User: The target is a NIPSNAP domain-containing protein from Actinomycetes, and the binder is a 70-residue minibinder.

Target sequence: MAEYMLAQLRLRYGFATLERYNATMPLVRDLFESQGIRLRHGVVTRVGPLFEAWNLWEIEDQGHVARAFAALASSPSPEFETVAQALDEIVVSEDVRYLESLPFSPV

Starting binder: GLLERFRRLPPEEAARLVERLAEERARTATPAQRMILRAFRRFHRLGHEQGDPAFADEAIQILVAYLEAN

In silico complex, binder last:
């Protein structure tokens, strides 16, 4: 049974923000993957509330995210500082859910 | 250590102290520090909303790790 963290992000309005988001998220992905948290899907609204992005992260358990943040905080890298700065400037709000896959789900 | 001291307090008092420390540090926080403090607040809020003490324990561990590193 797979476990996930779903991050729902509202971004500042504008295509420049989306461009910066697309440039930043590979760094975010690499940082979390260094802690074993794998990005399964990253999507943005095509129709509906614009400038809203969803990231589905595969985790071992809910404590996995806490351990990842603690590790990144204990030895901050330049990449972590860069990511934090960019997200602080472009993300309006973040809603997070902890999920598990249902039996019919392929992942 | 600091984690031991928080564990000896009644849970409600520990939560209030942790929130007060987080607010105090937020006044001078860098973007990376703010990201960590937001993660702390997220887990702390989930612990109260879901009635799940594991979320509260995780929140405290994040904040303590941050405070001891900084």
């Amino acid at each position: 049974m797979a476990e996930y963290m779903l991050a729902q992000l509202r971004l500042r309005y504008g295509f420049a923000t989306l461009e910066r988001y697309n440039a930043t998220m590979p760094l975010v992905r690499d940082l979390f993957e260094s802690q074993g948290i794998r990005l399964r899907h990253g999507v943005v609204t095509r129709v509906g509330p614009l400038f809203e992005a969803w990231n589905l992260w595969e985790i071992e358990d809910q404590g996995h995210v806490a351990r990842a943040f603690a590790a990144l905080a204990s030895s901050p890298s330049p990449e972590f500082e860069t990511v934090a700065q960019a997200l602080d400037e472009i993300v309006v709000s973040e809603d997070v859910r902890y999920l598990e896959s249902l039996p019919f789900s392929p992942v | 250590g600091l984690l031991e001291r928080f564990r000896r307090l009644p849970p409600e008092e520990a939560a209030r102290l942790v929130e007060r420390l987080a607010e105090e540090r937020a006044r001078t926080a860098t973007p990376a520090q703010r990201m960590i403090l937001r993660a702390f607040r997220r887990f702390h809020r989930l612990g109260h909303e879901q009635g799940d003490p594991a979320f509260a324990d995780e929140a405290i561990q994040i904040l303590v790790a941050y405070l001891e590193a900084n």

What is the site like?

Advisor: It is mostly helical. The target's Ala66, Phe69, Ala70, Ala73, Phe80 and Ala84 form a nonpolar surface, bordered by Gln62, Asp88, Glu94 and Tyr98. The binder meets it with helices 3 and 4. Every structure and outcome here reflects a computed prediction of the interface, not a laboratory measurement.

User: With the starting binder as the current lead, what does P31I do?

Advisor: The binder's Pro31, at the start of helix 3, rests against the target's Ala84 and Gln85. Isoleucine is predicted to impair binding severely. The binder can no longer be placed reliably, perhaps because proline's rigid ring helps set the start of the helix.

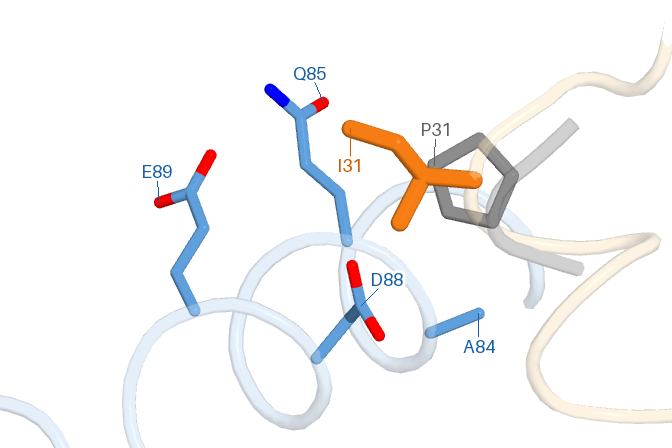
P31I near the target's Ala84, Gln85 and Asp88, with the old side chain gray, the new one orange and target residues blue. Throughout, dashed lines are the polar contacts of just the one model drawn; the discussion ignores those that don't recur across predictions.

User: What about F43E?

Advisor: Phe43, in helix 3, touches the target's Val65, Ala66 and Tyr98. Predicted binding is about the same, so the edit is not kept. Glutamate hydrogen-bonds to Tyr98 and the binder's Phe40 joins the interface, while its Glu58 loses contacts. These changes may cancel out.

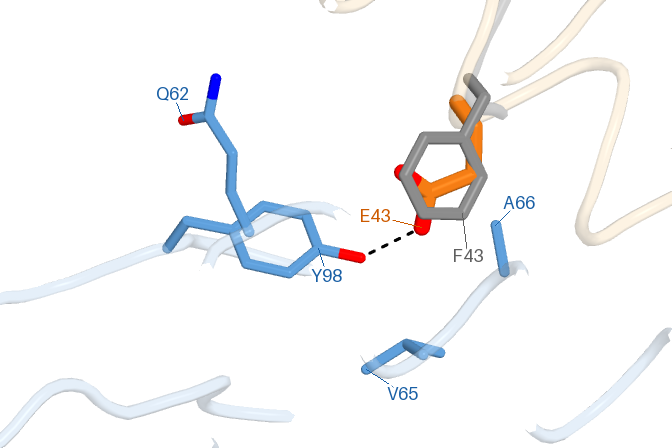
F43E beside the target's Val65, Ala66 and Tyr98.

User: And A32M?

Advisor: Ala32, early in helix 3, touches the target's Phe80. Methionine leaves predicted binding essentially unchanged and is not adopted. It also reaches the target's Pro76, Glu81 and Ala84, but some contacts elsewhere disappear, possibly offsetting the added reach.

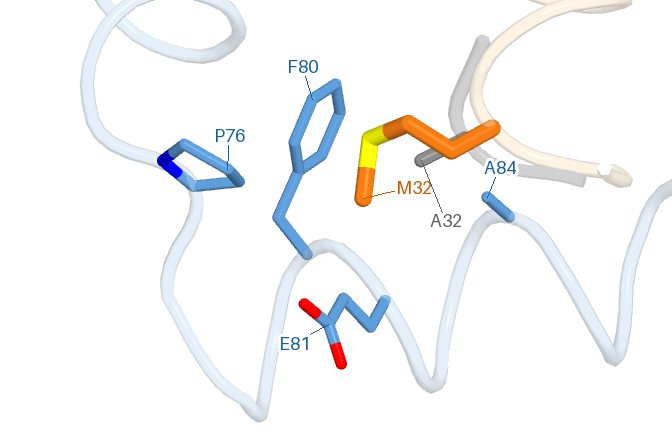
A32M with the target's Pro76, Phe80, Glu81 and Ala84.

User: What happens with I36T, A39P and F43T together?

Advisor: Along helix 3, Ile36 touches the target's Ala73 and Phe80, Ala39 its Phe69, and Phe43 the patch around Ala66. The trio is predicted to impair binding, and no dependable bound arrangement emerges. A mid-helix proline could disrupt backbone hydrogen bonding, though this trial cannot separate the edits.

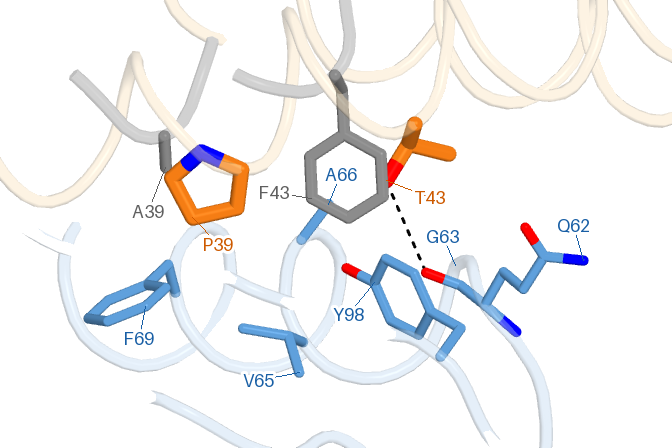
F43T and A39P near the target's Val65, Ala66, Phe69 and Tyr98.

User: How does E58T fare?

Advisor: Glu58, in helix 4, touches the target's Gln62, Gly63 and Ala66 and hydrogen-bonds to the Gly63 backbone. Modelled binding holds steady, and the current lead stays. Threonine keeps only the Ala66 contact, suggesting that the hydrogen bond contributes little.

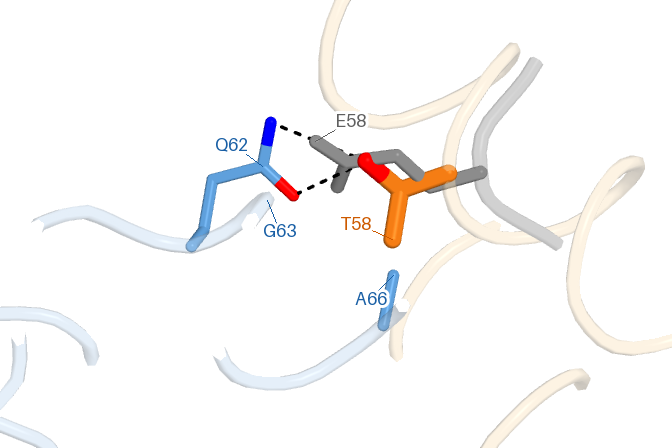
E58T beside the target's Gln62, Gly63 and Ala66.

User: And F43T alone?

Advisor: This removes the ring lying against the target's Val65, Ala66 and Tyr98. It is predicted to improve binding greatly, and the variant becomes the current lead. Thr43 touches only Ala66, while the binder's Phe40 gains the target's Ala66 and Ala70, and Ile36 gains its Phe69. A small, uncharged residue may let the helix settle better. Glutamate also brings in Phe40, but may pay for burying a charge.

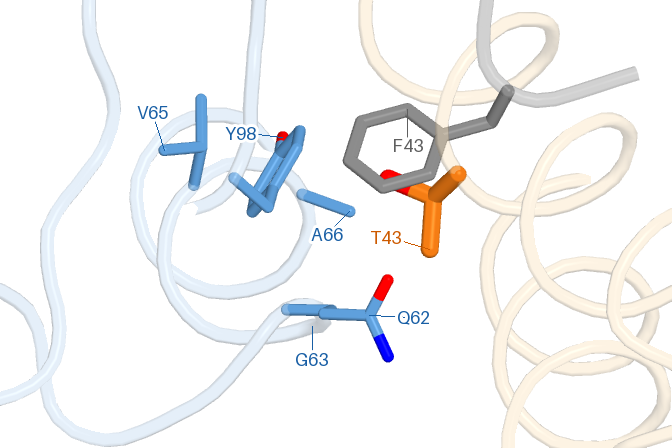
F43T with the target's Val65, Ala66 and Tyr98.

User: With Thr43 in place, what does R34N do?

Advisor: Arg34, in helix 3, forms a salt bridge with the target's Asp88. Asparagine is predicted to impair binding sharply. It makes no lasting contact with the target, probably because it lacks both the reach and the charge to pair with Asp88.

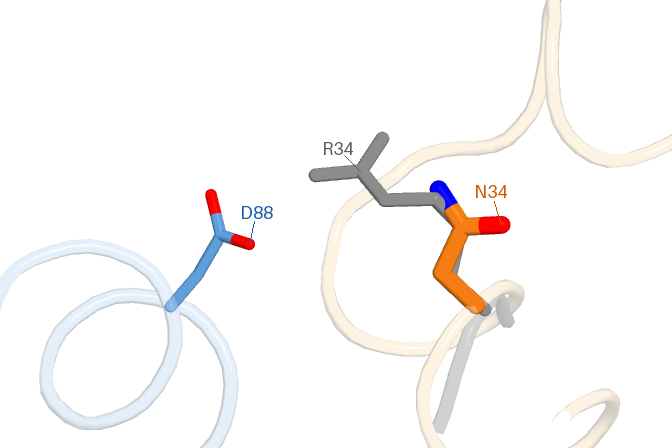
R34N and the target's Asp88.

User: What about R34F, M35Q and F40I?

Advisor: On helix 3, Arg34 pairs with the target's Asp88, Met35 lies against its Phe69, Ala84 and Leu87, and Phe40 covers its Ala66 and Ala70. The combination is predicted to impair binding heavily. Phe34 has no stable partner, Gln35 keeps only Phe69, and Ile40 just grazes Ala66. Losing both the charge pair and nonpolar contact probably outweighs a new salt bridge from the binder's Arg38 to the target's Glu94.

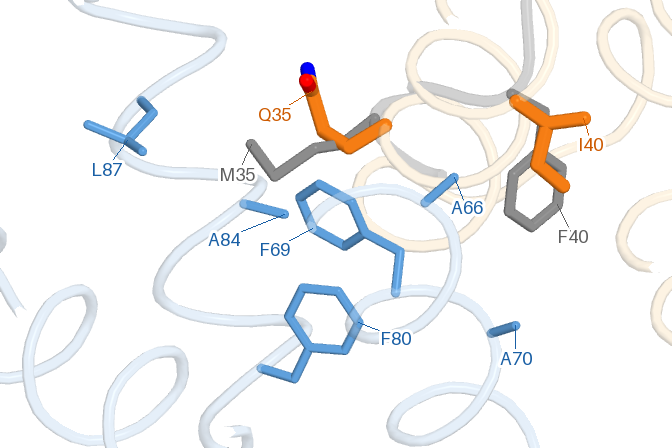
M35Q and F40I among the target's Ala66, Phe69, Ala70, Ala84 and Leu87.

User: And P31Q?

Advisor: In the current lead, Pro31 touches the target's Ala84, Gln85 and Asp88. Glutamine is predicted to impair binding greatly, leaving the binder's placement uncertain. A flexible polar side chain seems no better a substitute than isoleucine.

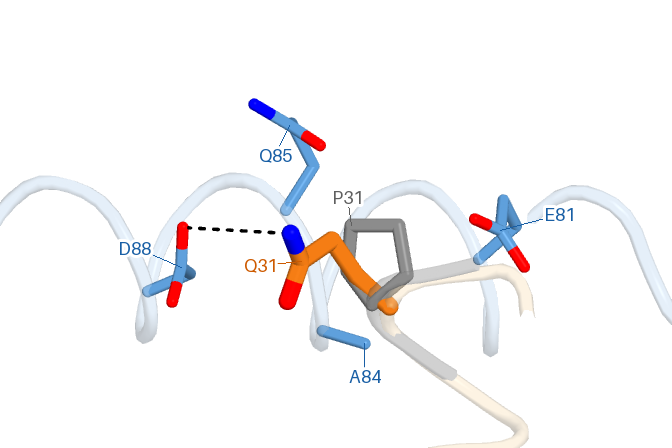
P31Q near the target's Ala84, Gln85 and Asp88.

User: What does F40M do?

Advisor: The binder's Phe40 lies over the target's Ala66 and Ala70. This edit is predicted to impair binding strongly. Methionine touches both alanines too, although the binder's Ile62 loses Ala66. The contacts do not fully explain so large a drop, but a rigid ring may cover these small residues better.

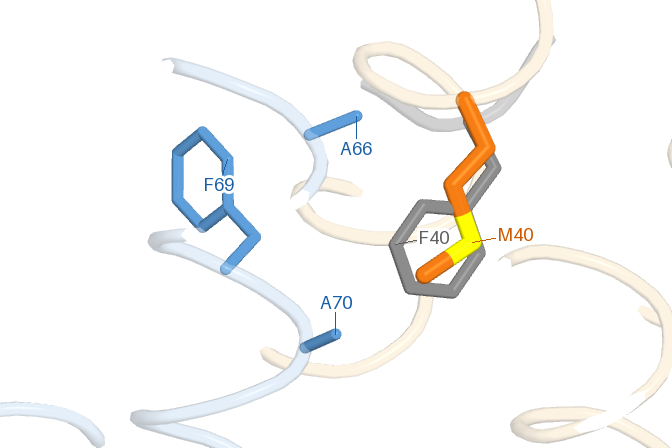
F40M beside the target's Ala66, Phe69 and Ala70.

User: How about P31V?

Advisor: Valine replaces the proline next to the target's Ala84, Gln85 and Asp88. It is predicted to impair binding severely, with no trustworthy placement. Since isoleucine, glutamine and valine behave alike, proline's backbone constraint is probably what matters.

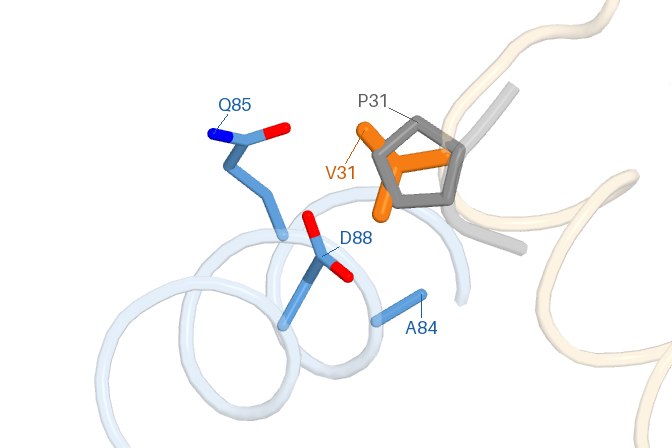
P31V with the target's Ala84, Gln85 and Asp88.

User: What happens with T30R, M35L and Y66F?

Advisor: The binder's loop residue Thr30 brushes the target's Glu81, Met35 touches its Phe69, Ala84 and Leu87, and Tyr66 in helix 4 meets its Ala73. Together the edits are predicted to impair binding greatly. Arg30 gains a salt bridge to Glu81, Leu35 touches the target's Phe69 and Phe80, and Phe66 loses steady contact. Lost packing may outweigh the new bridge, but no single edit can be blamed.

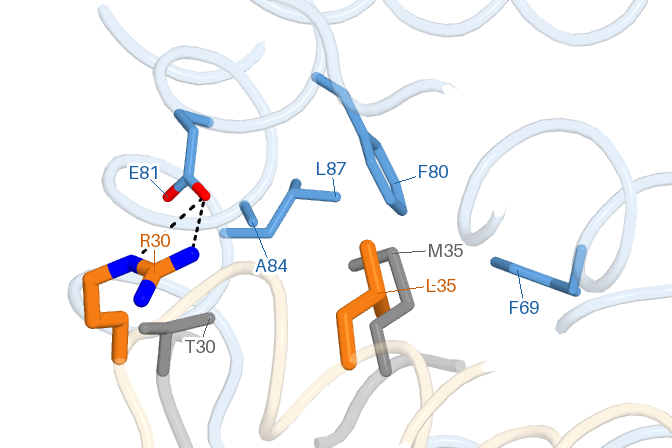
M35L and T30R near the target's Phe69, Phe80, Glu81, Ala84 and Leu87.

User: And P31Q, A32H and Y66M?

Advisor: Pro31 sits by the target's Ala84, Gln85 and Asp88, Ala32 by its Phe80 and Glu81, and Tyr66 by its Ala73. This set is predicted to impair binding sharply, and the complex is too uncertain to assign contacts. P31Q does similar harm alone, so it could account for the result.

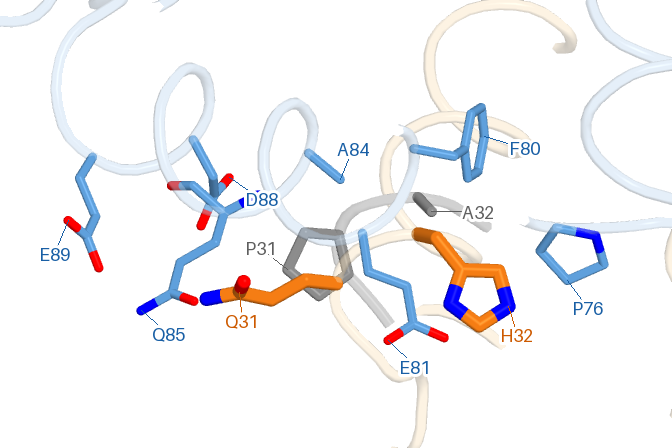
A32H and P31Q near the target's Phe80, Glu81, Ala84, Gln85 and Asp88.

User: What does I36T do by itself?

Advisor: The binder's Ile36 now touches the target's Phe69, Ala73 and Phe80. Threonine is predicted to improve binding by a wide margin and joins Thr43 in the current lead. It keeps Phe69 and Ala73, while the binder's Phe40 also reaches Phe69, so a smaller side chain may allow a closer fit. With both threonines favored, A39P is the likely cause of the earlier trio's decline.

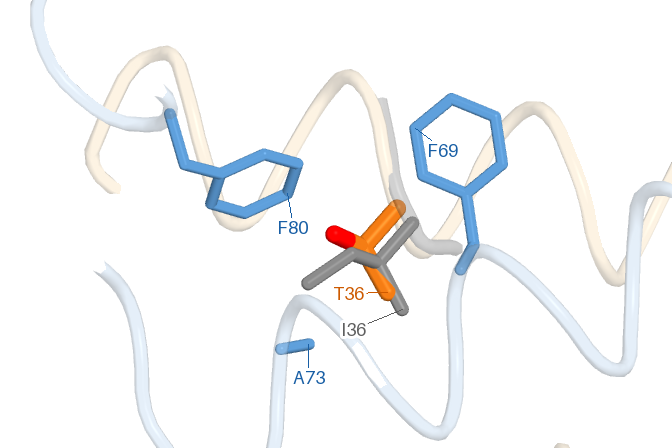
I36T beside the target's Phe69, Ala73 and Phe80.

User: What about R42E, F55L and I62H?

Advisor: Arg42, in helix 3, forms a salt bridge with the target's Glu94 and touches its Val96. In helix 4, Phe55 meets the target's Asp61, Gln62 and Gly63, and Ile62 its Ala66 and Arg67. The set is predicted to improve binding, and all three edits enter the current lead.

Glu42 has no steady partner, Leu55 keeps Gln62, and His62 adds the target's Ala70. The binder's Arg38 takes over the bridge to Glu94, and its Gln50 hydrogen-bonds to Gln62. This rearrangement may explain the gain, which cannot be credited to one edit.

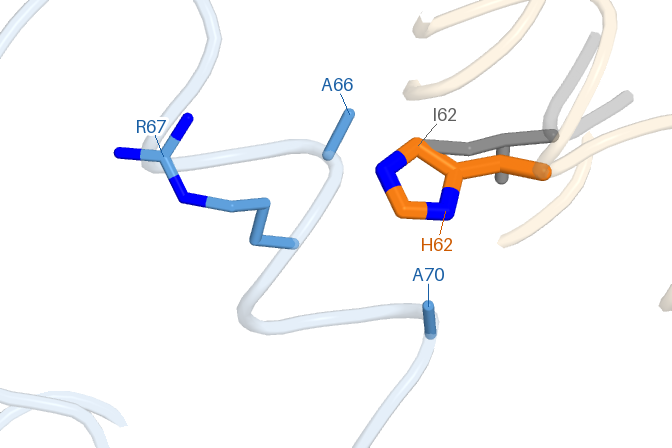
I62H with the target's Ala66, Arg67 and Ala70.

User: And M35Y?

Advisor: In the current lead, Met35 touches the target's Phe69 and Ala84. Tyrosine makes little difference to predicted binding and is not kept. It retains both contacts and adds the target's Leu87, suggesting that a ring fits here without offering an advantage.

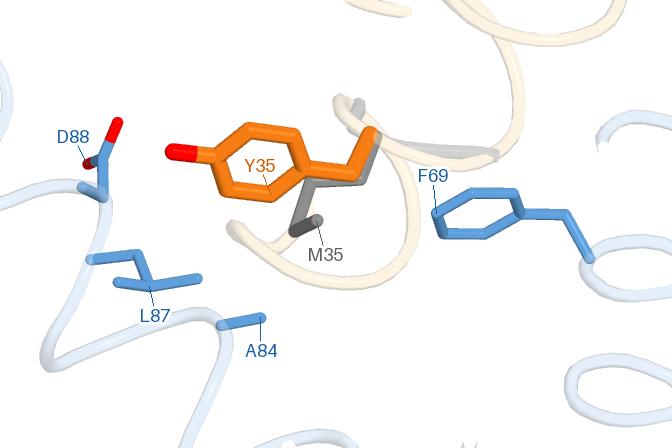
M35Y among the target's Phe69, Ala84 and Leu87.

User: Which design ranks highest overall?

Advisor: The one carrying I36T, R42E, F43T, F55L and I62H. It is predicted to bind far better than the starting binder, with a confidently modelled interface.

Its sequence: GLLERFRRLPPEEAARLVERLAEERARTATPAQRMTLRAFRETHRLGHEQGDPALADEAIQHLVAYLEAN

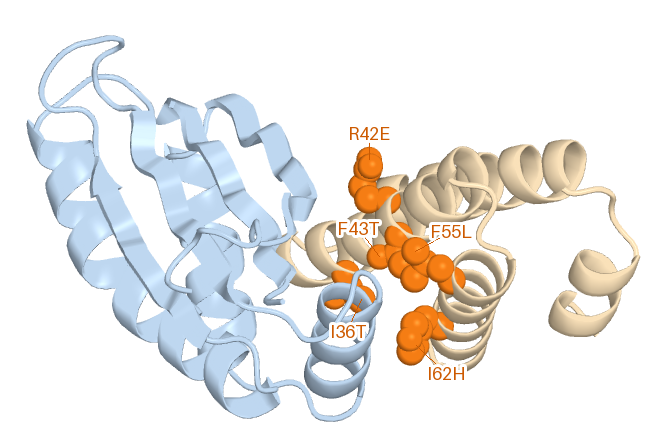
The whole final complex, with the target pale blue, the binder pale orange and side chains that differ from the start as orange spheres.

User: What does this target want from a binder?

Advisor: The predictions favor a helix fitted closely to the nonpolar surface. On the binder, that means proline at 31, phenylalanine at 40 over the target's Ala66 and Ala70, and methionine or tyrosine at 35 against its Phe69 and Ala84. Compact threonines are preferred to the bulkier originals at 36 and 43.

At the edges, the predictions favor Arg34 paired with the target's Asp88. The best design also pairs Arg38 with the target's Glu94, while the binder's Glu42, Leu55 and His62 are supported only as a group.

They argue against replacing Pro31, removing the charge at 34, trading away the ring at 40 and, probably, putting proline in the middle of helix 3. Extra contacts alone, as at 32 and 35, do not ensure better predicted binding.